Substitutions in a nanobody designed against bacteriophage Gp15

The target was the bacteriophage Gp15 protein: MNCLLLEGSLPDSIDGVPIYPDYRNMIRFEQILEDDTLTDEQKTLLAAAQLFDRLPPGGIARAADRLQWFYRRGAEGSGAQPGSRARAWDLTVDAGCIYAAFLQAYGIDLVRVPFLHWWAFLDLLENLPEHTLMAQKMQLRTMNLSEIKDAKLRERYKKLQRQAALPPRRGRKDNAAETLAQRVQRRHAEAKQQLERRKADGV

The starting nanobody, numbered sequentially along its chain, was: EVQLVESGGGLVQAGGSLRLFCAASGFTVSDYFMAWLRQAPGKRREWVALIAQDGSTYYADSVKDRFTISRDNAKNTVSLQMNSLKPEDTAIYFCARFSGGERILWGQGTQVTVSS

Structure prediction before any mutation:
Amino acid sequence: MNCLLLEGSLPDSIDGVPIYPDYRNMIRFEQILEDDTLTDEQKTLLAAAQLFDRLPPGGIARAADRLQWFYRRGAEGSGAQPGSRARAWDLTVDAGCIYAAFLQAYGIDLVRVPFLHWWAFLDLLENLPEHTLMAQKMQLRTMNLSEIKDAKLRERYKKLQRQAALPPRRGRKDNAAETLAQRVQRRHAEAKQQLERRKADGV
Amino acid sequence: EVQLVESGGGLVQAGGSLRLFCAASGFTVSDYFMAWLRQAPGKRREWVALIAQDGSTYYADSVKDRFTISRDNAKNTVSLQMNSLKPEDTAIYFCARFSGGERILWGQGTQVTVSS
């Protein structure tokens, strides 16, 4: 359900804690997630310090869950990343193309704009006009070539799709990878279960 | 203009104590998440302790009950009291300020060496 036009659909707080919901913070979050020198706890704390004014109630596990929820535009559970399931865009690889498209389509200079909410940025990105090069790249990357009946035309689009393709994502190999929030939740549940066993054994 | 300066590092015997200080200029420490992190040679930088704006404190499991982060708002400093030091605590210790929408501000670091 799209709630963008509803009151409070662009949150500025989570769990009663003010956030800094600018799209740049979520680009930084993606960079944190891909940093193999950081533990999951370090990733969560660094990302929380960028998004929240203070840690939300419920500690690290809750913070990880709410970071992921906000990153995924309010989707609960293990949803796909904000890009398409076929990876329509990448904020690093496509940075110049996205910048040009936002300036051309909306008159928004992404380098100089004082503030743009992450959810609004995603909505604008995903709905770029078809004449922008960024929209054309996203369309090529997600195109189902089997629907093209002319074999010669299909081969042409296959070549264009390869030319527009994103490189493999560093540090992740498939879509089934456990998310940061899921890893933190699992460790929290394991620690809680161990505490309950110690209470039961401390007769 | 805006900077963090760590001090108090040095050489200490195992089982000993050391207190690190982080002096902030150009901003008020109580307005931000402030943290201590450390990096041993060839190892990942790891967080050590964090103090939130409301004074809530958080610690890595490896230092819990041995280290204490605190804040002195009058001096605009953050400190780390390190007790029961072990050789594995040997690292460069960095003070950090976290702020949404801005790059993390790092100090230059102060060396702590724990000898057996």

Every structure and every effect on binding described here came from computation, and none was measured.

We began with G101R in the nanobody's CDR3. The starting design could not be placed reliably on the target, so the glycine had no known partners. The substitution was predicted to be neutral. Placement remained uncertain with arginine, and the starting sequence stayed on as the working design.

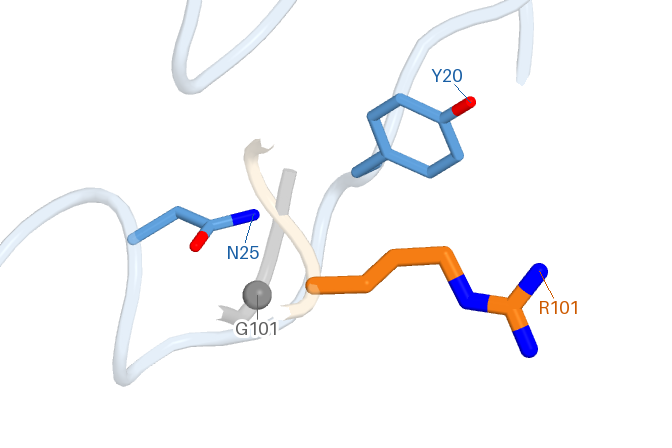
G101R near target Y20 and N25, with the old side chain in gray, the new one in orange and target residues in blue. The close-ups each come from a single predicted structure, whose polar contacts are dashed; the text goes by what most predictions agree on, which may be fewer bonds.

Next came L50V in CDR2, replacing a leucine whose contacts were likewise unknown. This was predicted to be deleterious. The shorter, beta-branched valine gave no trustworthy complex either, leaving no contacts to explain the decline, and we kept the leucine.

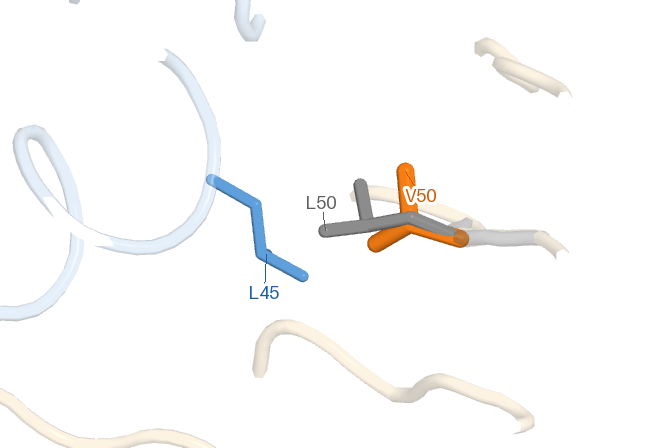
L50V near target L45, with the old binder laid onto the new pose.

The mutant L50I+D54L changed two CDR2 residues, neither with established partners. The pair was predicted to be deleterious and was dropped. It rearranged one aliphatic side chain and traded a charge for another, but the binding mode stayed unresolved and neither substitution could be singled out.

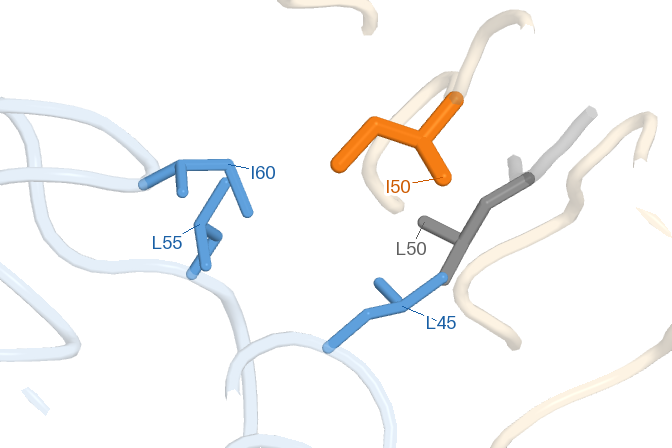
L50I with target L45, L55 and I60.

Y58M+S99W combined a CDR2 substitution with one in CDR3, again at residues with no assignable contacts. It was predicted to be beneficial and became the working design. A defined interface now appeared. Nanobody M58 lay against target Q42 and L46, while nanobody W99 spread across target P18, I19, Y20, F52 and D53 and hydrogen-bonded to the backbone of L51 and F52. Tryptophan offers both a broad ring and a hydrogen-bond donor, which plausibly suited this mix of nonpolar side chains and exposed backbone, although this mutant alone could not apportion the credit.

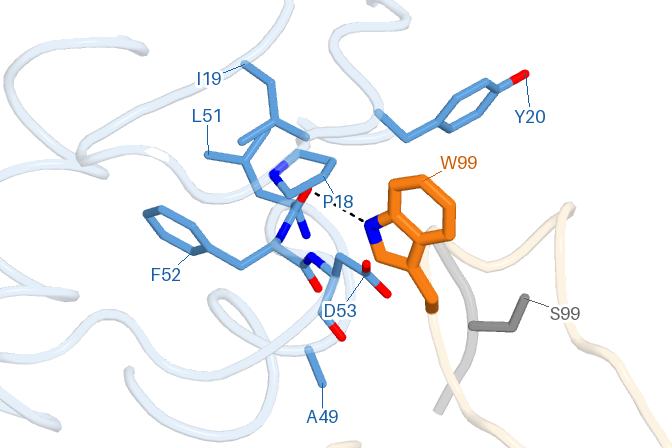
S99W with target P18, I19, Y20, A49, L51, F52 and D53.

In CDR1 we then tried F33Y. The phenylalanine sat among target L45, A48, A49, R54 and L55. Adding a single hydroxyl was predicted to be strongly deleterious, and the complex was no longer well defined. The largely nonpolar site probably had neither room nor a partner for a polar group at the ring's tip. F33 stayed.

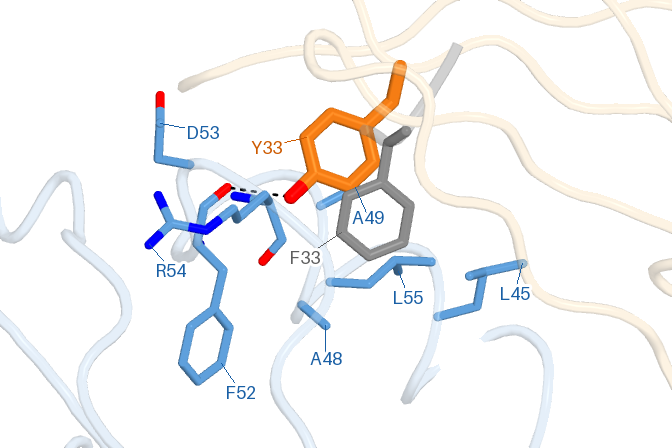
F33Y with target L45, A48, A49, F52, D53, R54 and L55.

W99S restored the original serine while keeping M58, removing the ring that covered target P18 to Y20, F52 and D53. The reversal was predicted to be deleterious. The nanobody's placement became uncertain again, so M58 was not enough by itself. This isolated the tryptophan, which we retained, as a likely anchor.

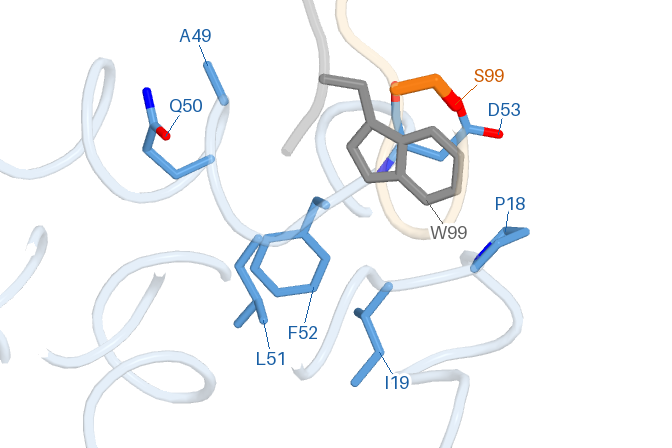
W99S laid onto the earlier design's pose, with target P18, I19 and A49 through D53.

Its neighbor was the site of G100K. This glycine made a main-chain hydrogen bond with the backbone of target A49. The mutant was predicted to be deleterious and was set aside. Lysine reached target Y20 and Q50, but the backbone bond disappeared and the nanobody shifted. Its Y32 left target R54, its F98 left target Q50, and its W99 left target I19. Having no side chain presumably let the loop approach closely here.

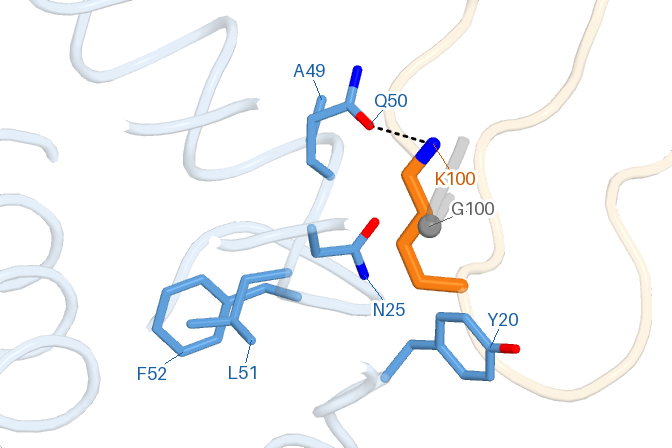
G100K with target Y20, N25, A49, Q50, L51 and F52.

Q53N shortened a CDR2 glutamine that rested against target R54 and L55 and hydrogen-bonded to the L55 backbone. This was predicted to be strongly beneficial, and it was carried forward. Asparagine kept all those interactions, and the differences lay nearby. Nanobody F33 gained contact and a backbone hydrogen bond with target D53, and nanobody D54 reached target L55, although the nanobody's Y32 lost target R54 and its W99 lost target I19. The shorter amide may have drawn the surfaces together while making the same bond.

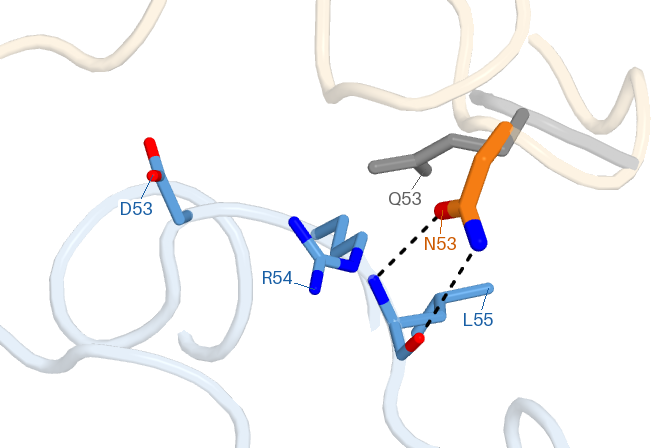
Q53N with target D53, R54 and L55.

We returned to CDR2 position 50 with L50F+S56E. The leucine only grazed target L45 and A49, and the serine lay against L45. Together, the substitutions were predicted to be strongly deleterious. Phenylalanine made fuller contact with L45 and A49, but glutamate found no stable partner, and the backbone bond from nanobody F33 to target D53 was lost. Extra bulk or a charge beside a nonpolar patch could each have been responsible. Neither was kept.

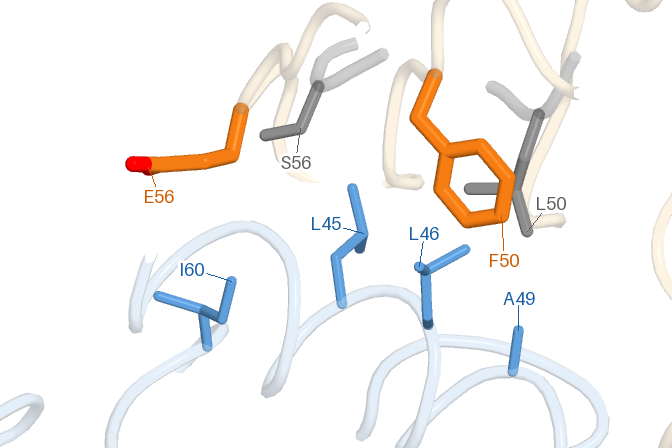
L50F+S56E with target L45, L46, A49 and I60.

F98Y+G101R+I104T altered CDR3 in three places. The phenylalanine brushed target A49, Q50, F52 and D53, the glycine brushed Y20, and the isoleucine had no lasting contact. The combination was predicted to be beneficial, giving us a new working design. Nanobody Y98 lay against target A49 and hydrogen-bonded to Q50. Nanobody R101 met target R28 despite their shared positive charge, and T104 stayed clear of the target. Elsewhere, nanobody Y32 regained target R54 and W99 picked up target P18 and I19, while F33 lost its backbone bond. The new hydrogen bond and better seating of the tryptophan may have helped, but no single substitution could claim the gain.

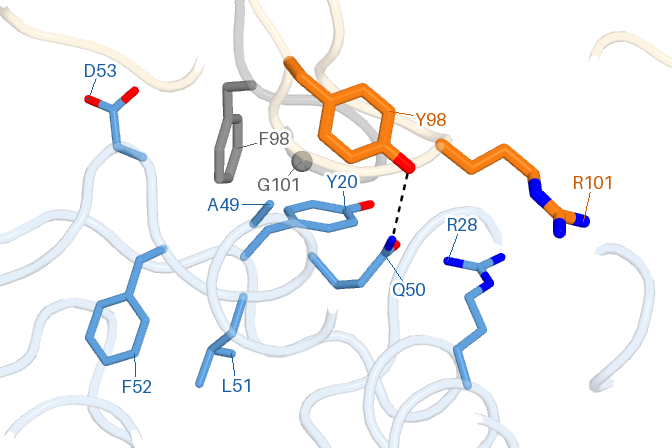
F98Y and G101R with target Y20, R28 and A49 through D53.

Next was N53D+W99F+E102W. The asparagine bonded to the target's L55 backbone and the tryptophan to that of L51 and F52. The CDR3 glutamate touched target Y20 and formed a salt bridge with R28, close to the like-charged D22. This mutant was predicted to be strongly deleterious and was discarded. Aspartate preserved the asparagine's contacts, but phenylalanine, lacking a ring donor, lost the backbone bonds along with target P18. Nanobody W102 touched target Y20, R24, N25 and R28 without a salt bridge, and nanobody Y32 left target R54. The new ring contacts apparently did not repay the lost polar interactions, though the causes could not be separated.

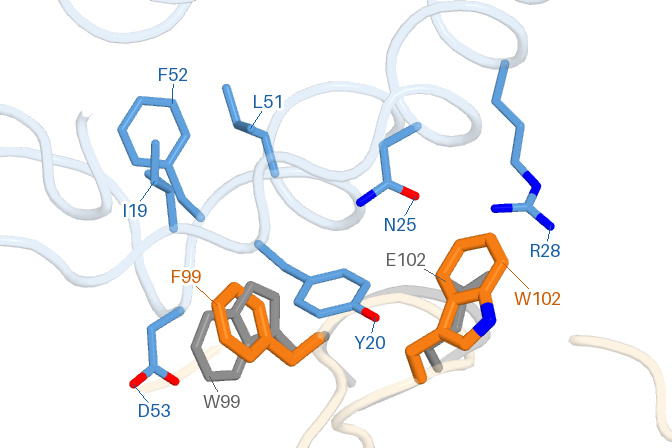
W99F and E102W with target I19, Y20, N25, R28, L51, F52 and D53.

W99G removed the whole side chain that spanned target P18 to Y20, F52 and D53. The prediction was that this would be deleterious. Glycine only skimmed target Y20, A49, F52 and D53. Nanobody W47 and A52 picked up target L46 and L55, respectively, but Y32 and D54 lost contacts and Y98 lost its hydrogen bond. The tryptophan, which stayed, seemed to steady the surrounding interface as well as supply its own share.

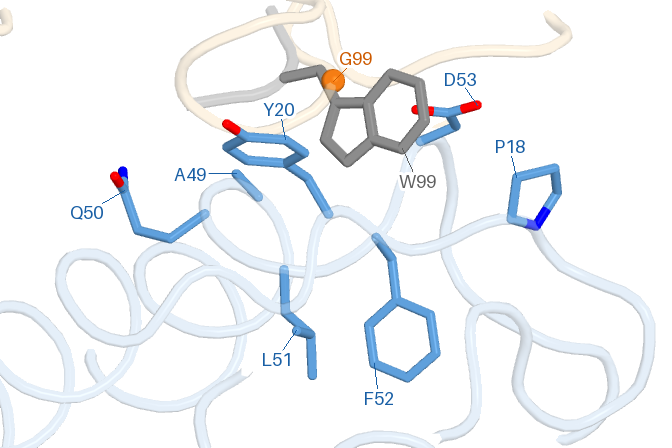
W99G with target P18, Y20 and A49 through D53.

F33E+G100E introduced two acidic residues. The phenylalanine was nestled among target A48, A49 and F52 through L55, and the glycine held its backbone bond to A49. This pair was predicted to be strongly deleterious, and no dependable complex remained. Charge in a nonpolar site and a side chain at a close backbone approach were both plausible causes, in line with the earlier single substitutions. We kept neither.

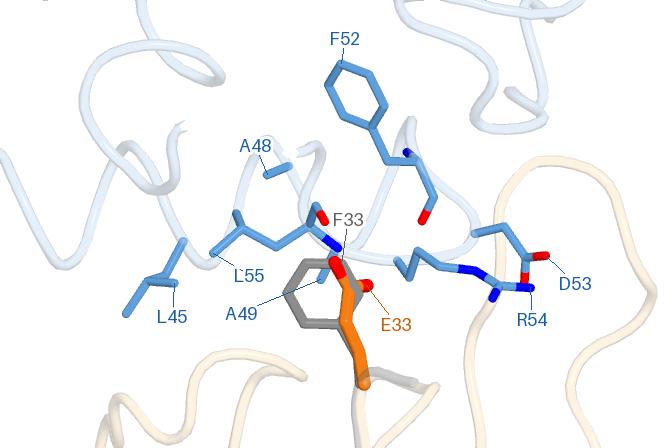
F33E laid onto the earlier design's pose, with target L45, A48, A49 and F52 through L55.

With L50E we replaced a leucine that now made only glancing contact with target A49. It was predicted to be deleterious, so leucine remained. Glutamate lightly touched target L45, L46 and A49, none of which could balance its charge, and nanobody F33 lost target F52. Since nonpolar replacements had also fared poorly, alone or in pairs, leucine's particular shape may have mattered for supporting its neighbors.

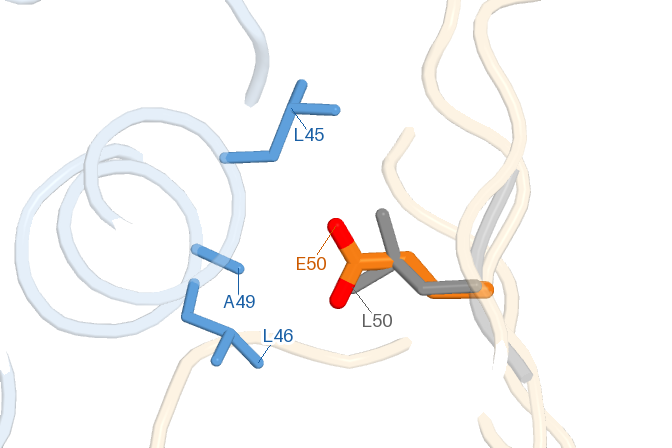
L50E with target L45, L46 and A49.

M58Y+Y98F restored two starting residues. The methionine lay against target Q42, L45 and L46, and the tyrosine touched A49 and bonded to Q50. The double reversal was predicted to be neutral, leaving the working design unchanged. Nanobody Y58 covered target L38, Q42 and L46, and F98 touched target A49 and Q50 without the hydrogen bond. Nanobody W47 gained target L46, while W99 lost its bond to the target's F52 backbone. Both positions appeared tolerant, though opposing effects might have cancelled.

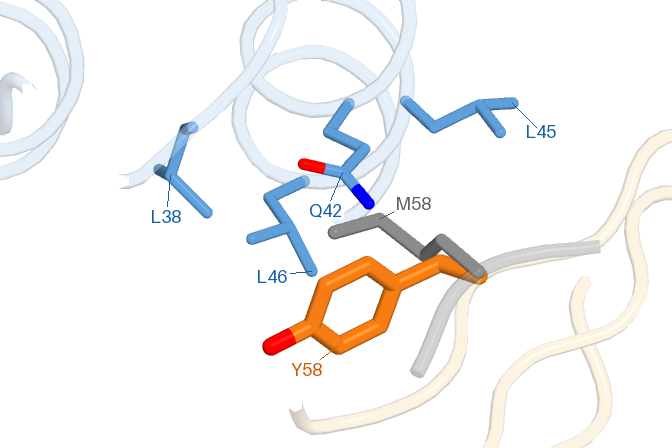
M58Y with target L38, Q42, L45 and L46.

Y98F+W99T changed the tyrosine bonded to target Q50 together with the tryptophan bonded to the target's L51 and F52 backbone. It was predicted to be strongly deleterious and was not adopted. Phenylalanine kept only target A49, and threonine offered just a hydrogen bond to target D53. Nanobody A52 gained target L55, but Y32 lost target R54, and both R101 and E102 lost their interactions with target R28. Because Y98F had been tolerated alongside M58Y, the missing tryptophan was the likelier cause.

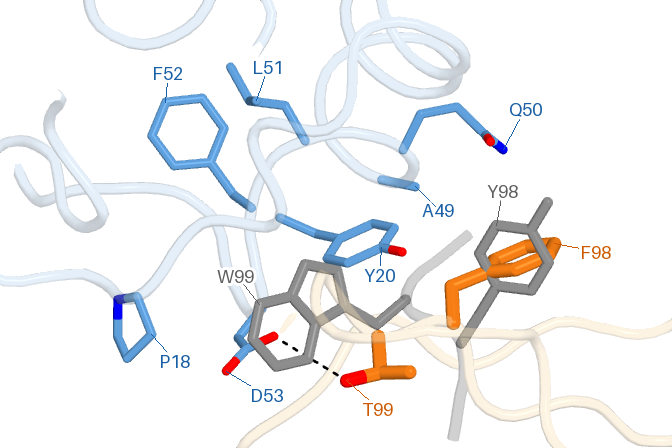
Y98F+W99T with target P18, Y20 and A49 through D53.

N53F+Y98V+E102L put nonpolar side chains in place of three that made polar interactions, with the target's L55 backbone, Q50 and R28, respectively. The mutant was predicted to be strongly deleterious and was dropped. It could not be positioned reliably, so there were no new contacts to inspect. Losing two hydrogen bonds and a salt bridge at once was a reasonable explanation, but their shares were unknown.

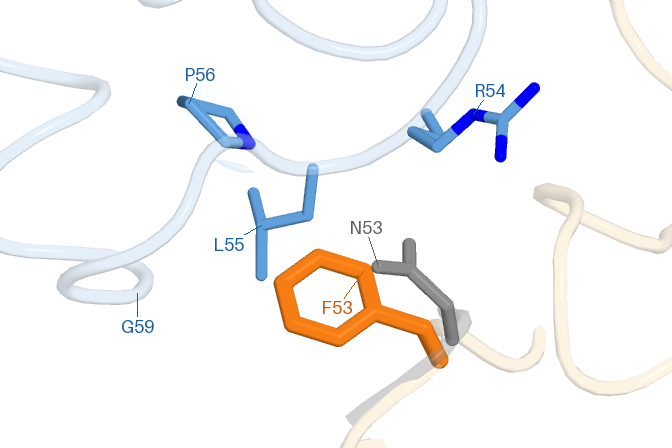
N53F laid onto the earlier design's pose, with target R54, L55, P56 and G59.

The best design overall therefore carried Q53N+Y58M+F98Y+S99W+G101R+I104T. It was predicted to be a large improvement on the start, with a confidently modelled interface, and its sequence was: EVQLVESGGGLVQAGGSLRLFCAASGFTVSDYFMAWLRQAPGKRREWVALIANDGSTMYADSVKDRFTISRDNAKNTVSLQMNSLKPEDTAIYFCARYWGRERTLWGQGTQVTVSS

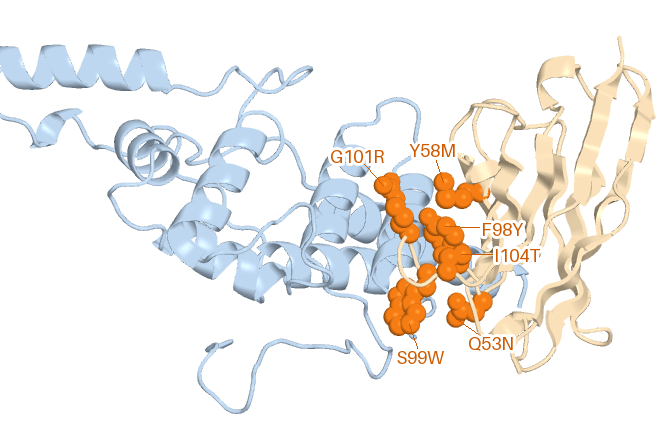
The whole final complex, with the target in pale blue, the nanobody in pale orange and side chains that differ from the start as orange spheres.

What, then, did this target want from a binder? The predictions favored two aromatic anchors on the nanobody. One was tryptophan at 99, covering target P18 to Y20, F52 and D53 while bonding to exposed backbone. The other was phenylalanine at 33, set among target A48, A49 and F52 through L55. They also favored glycine at 100, for a close backbone approach to target A49, and the short amide of asparagine at 53, bonded to the target's L55 backbone.

Around that core, the predictions supported keeping nanobody L50 and, less directly, a small S56 beside target L45 and an acidic E102 opposite target R28. Nanobody Y32 and R103 added contacts with target R54 and Y20, respectively, but were never varied. Methionine or tyrosine at 58 and tyrosine or phenylalanine at 98 appeared acceptable, and the separate value of R101 and T104 remained unproven. The predictions argued against shrinking the tryptophan, putting a hydroxyl or charge at 33, adding a side chain at 100, placing acids beside the target's L45 patch, and trading polar partnerships for nonpolar bulk.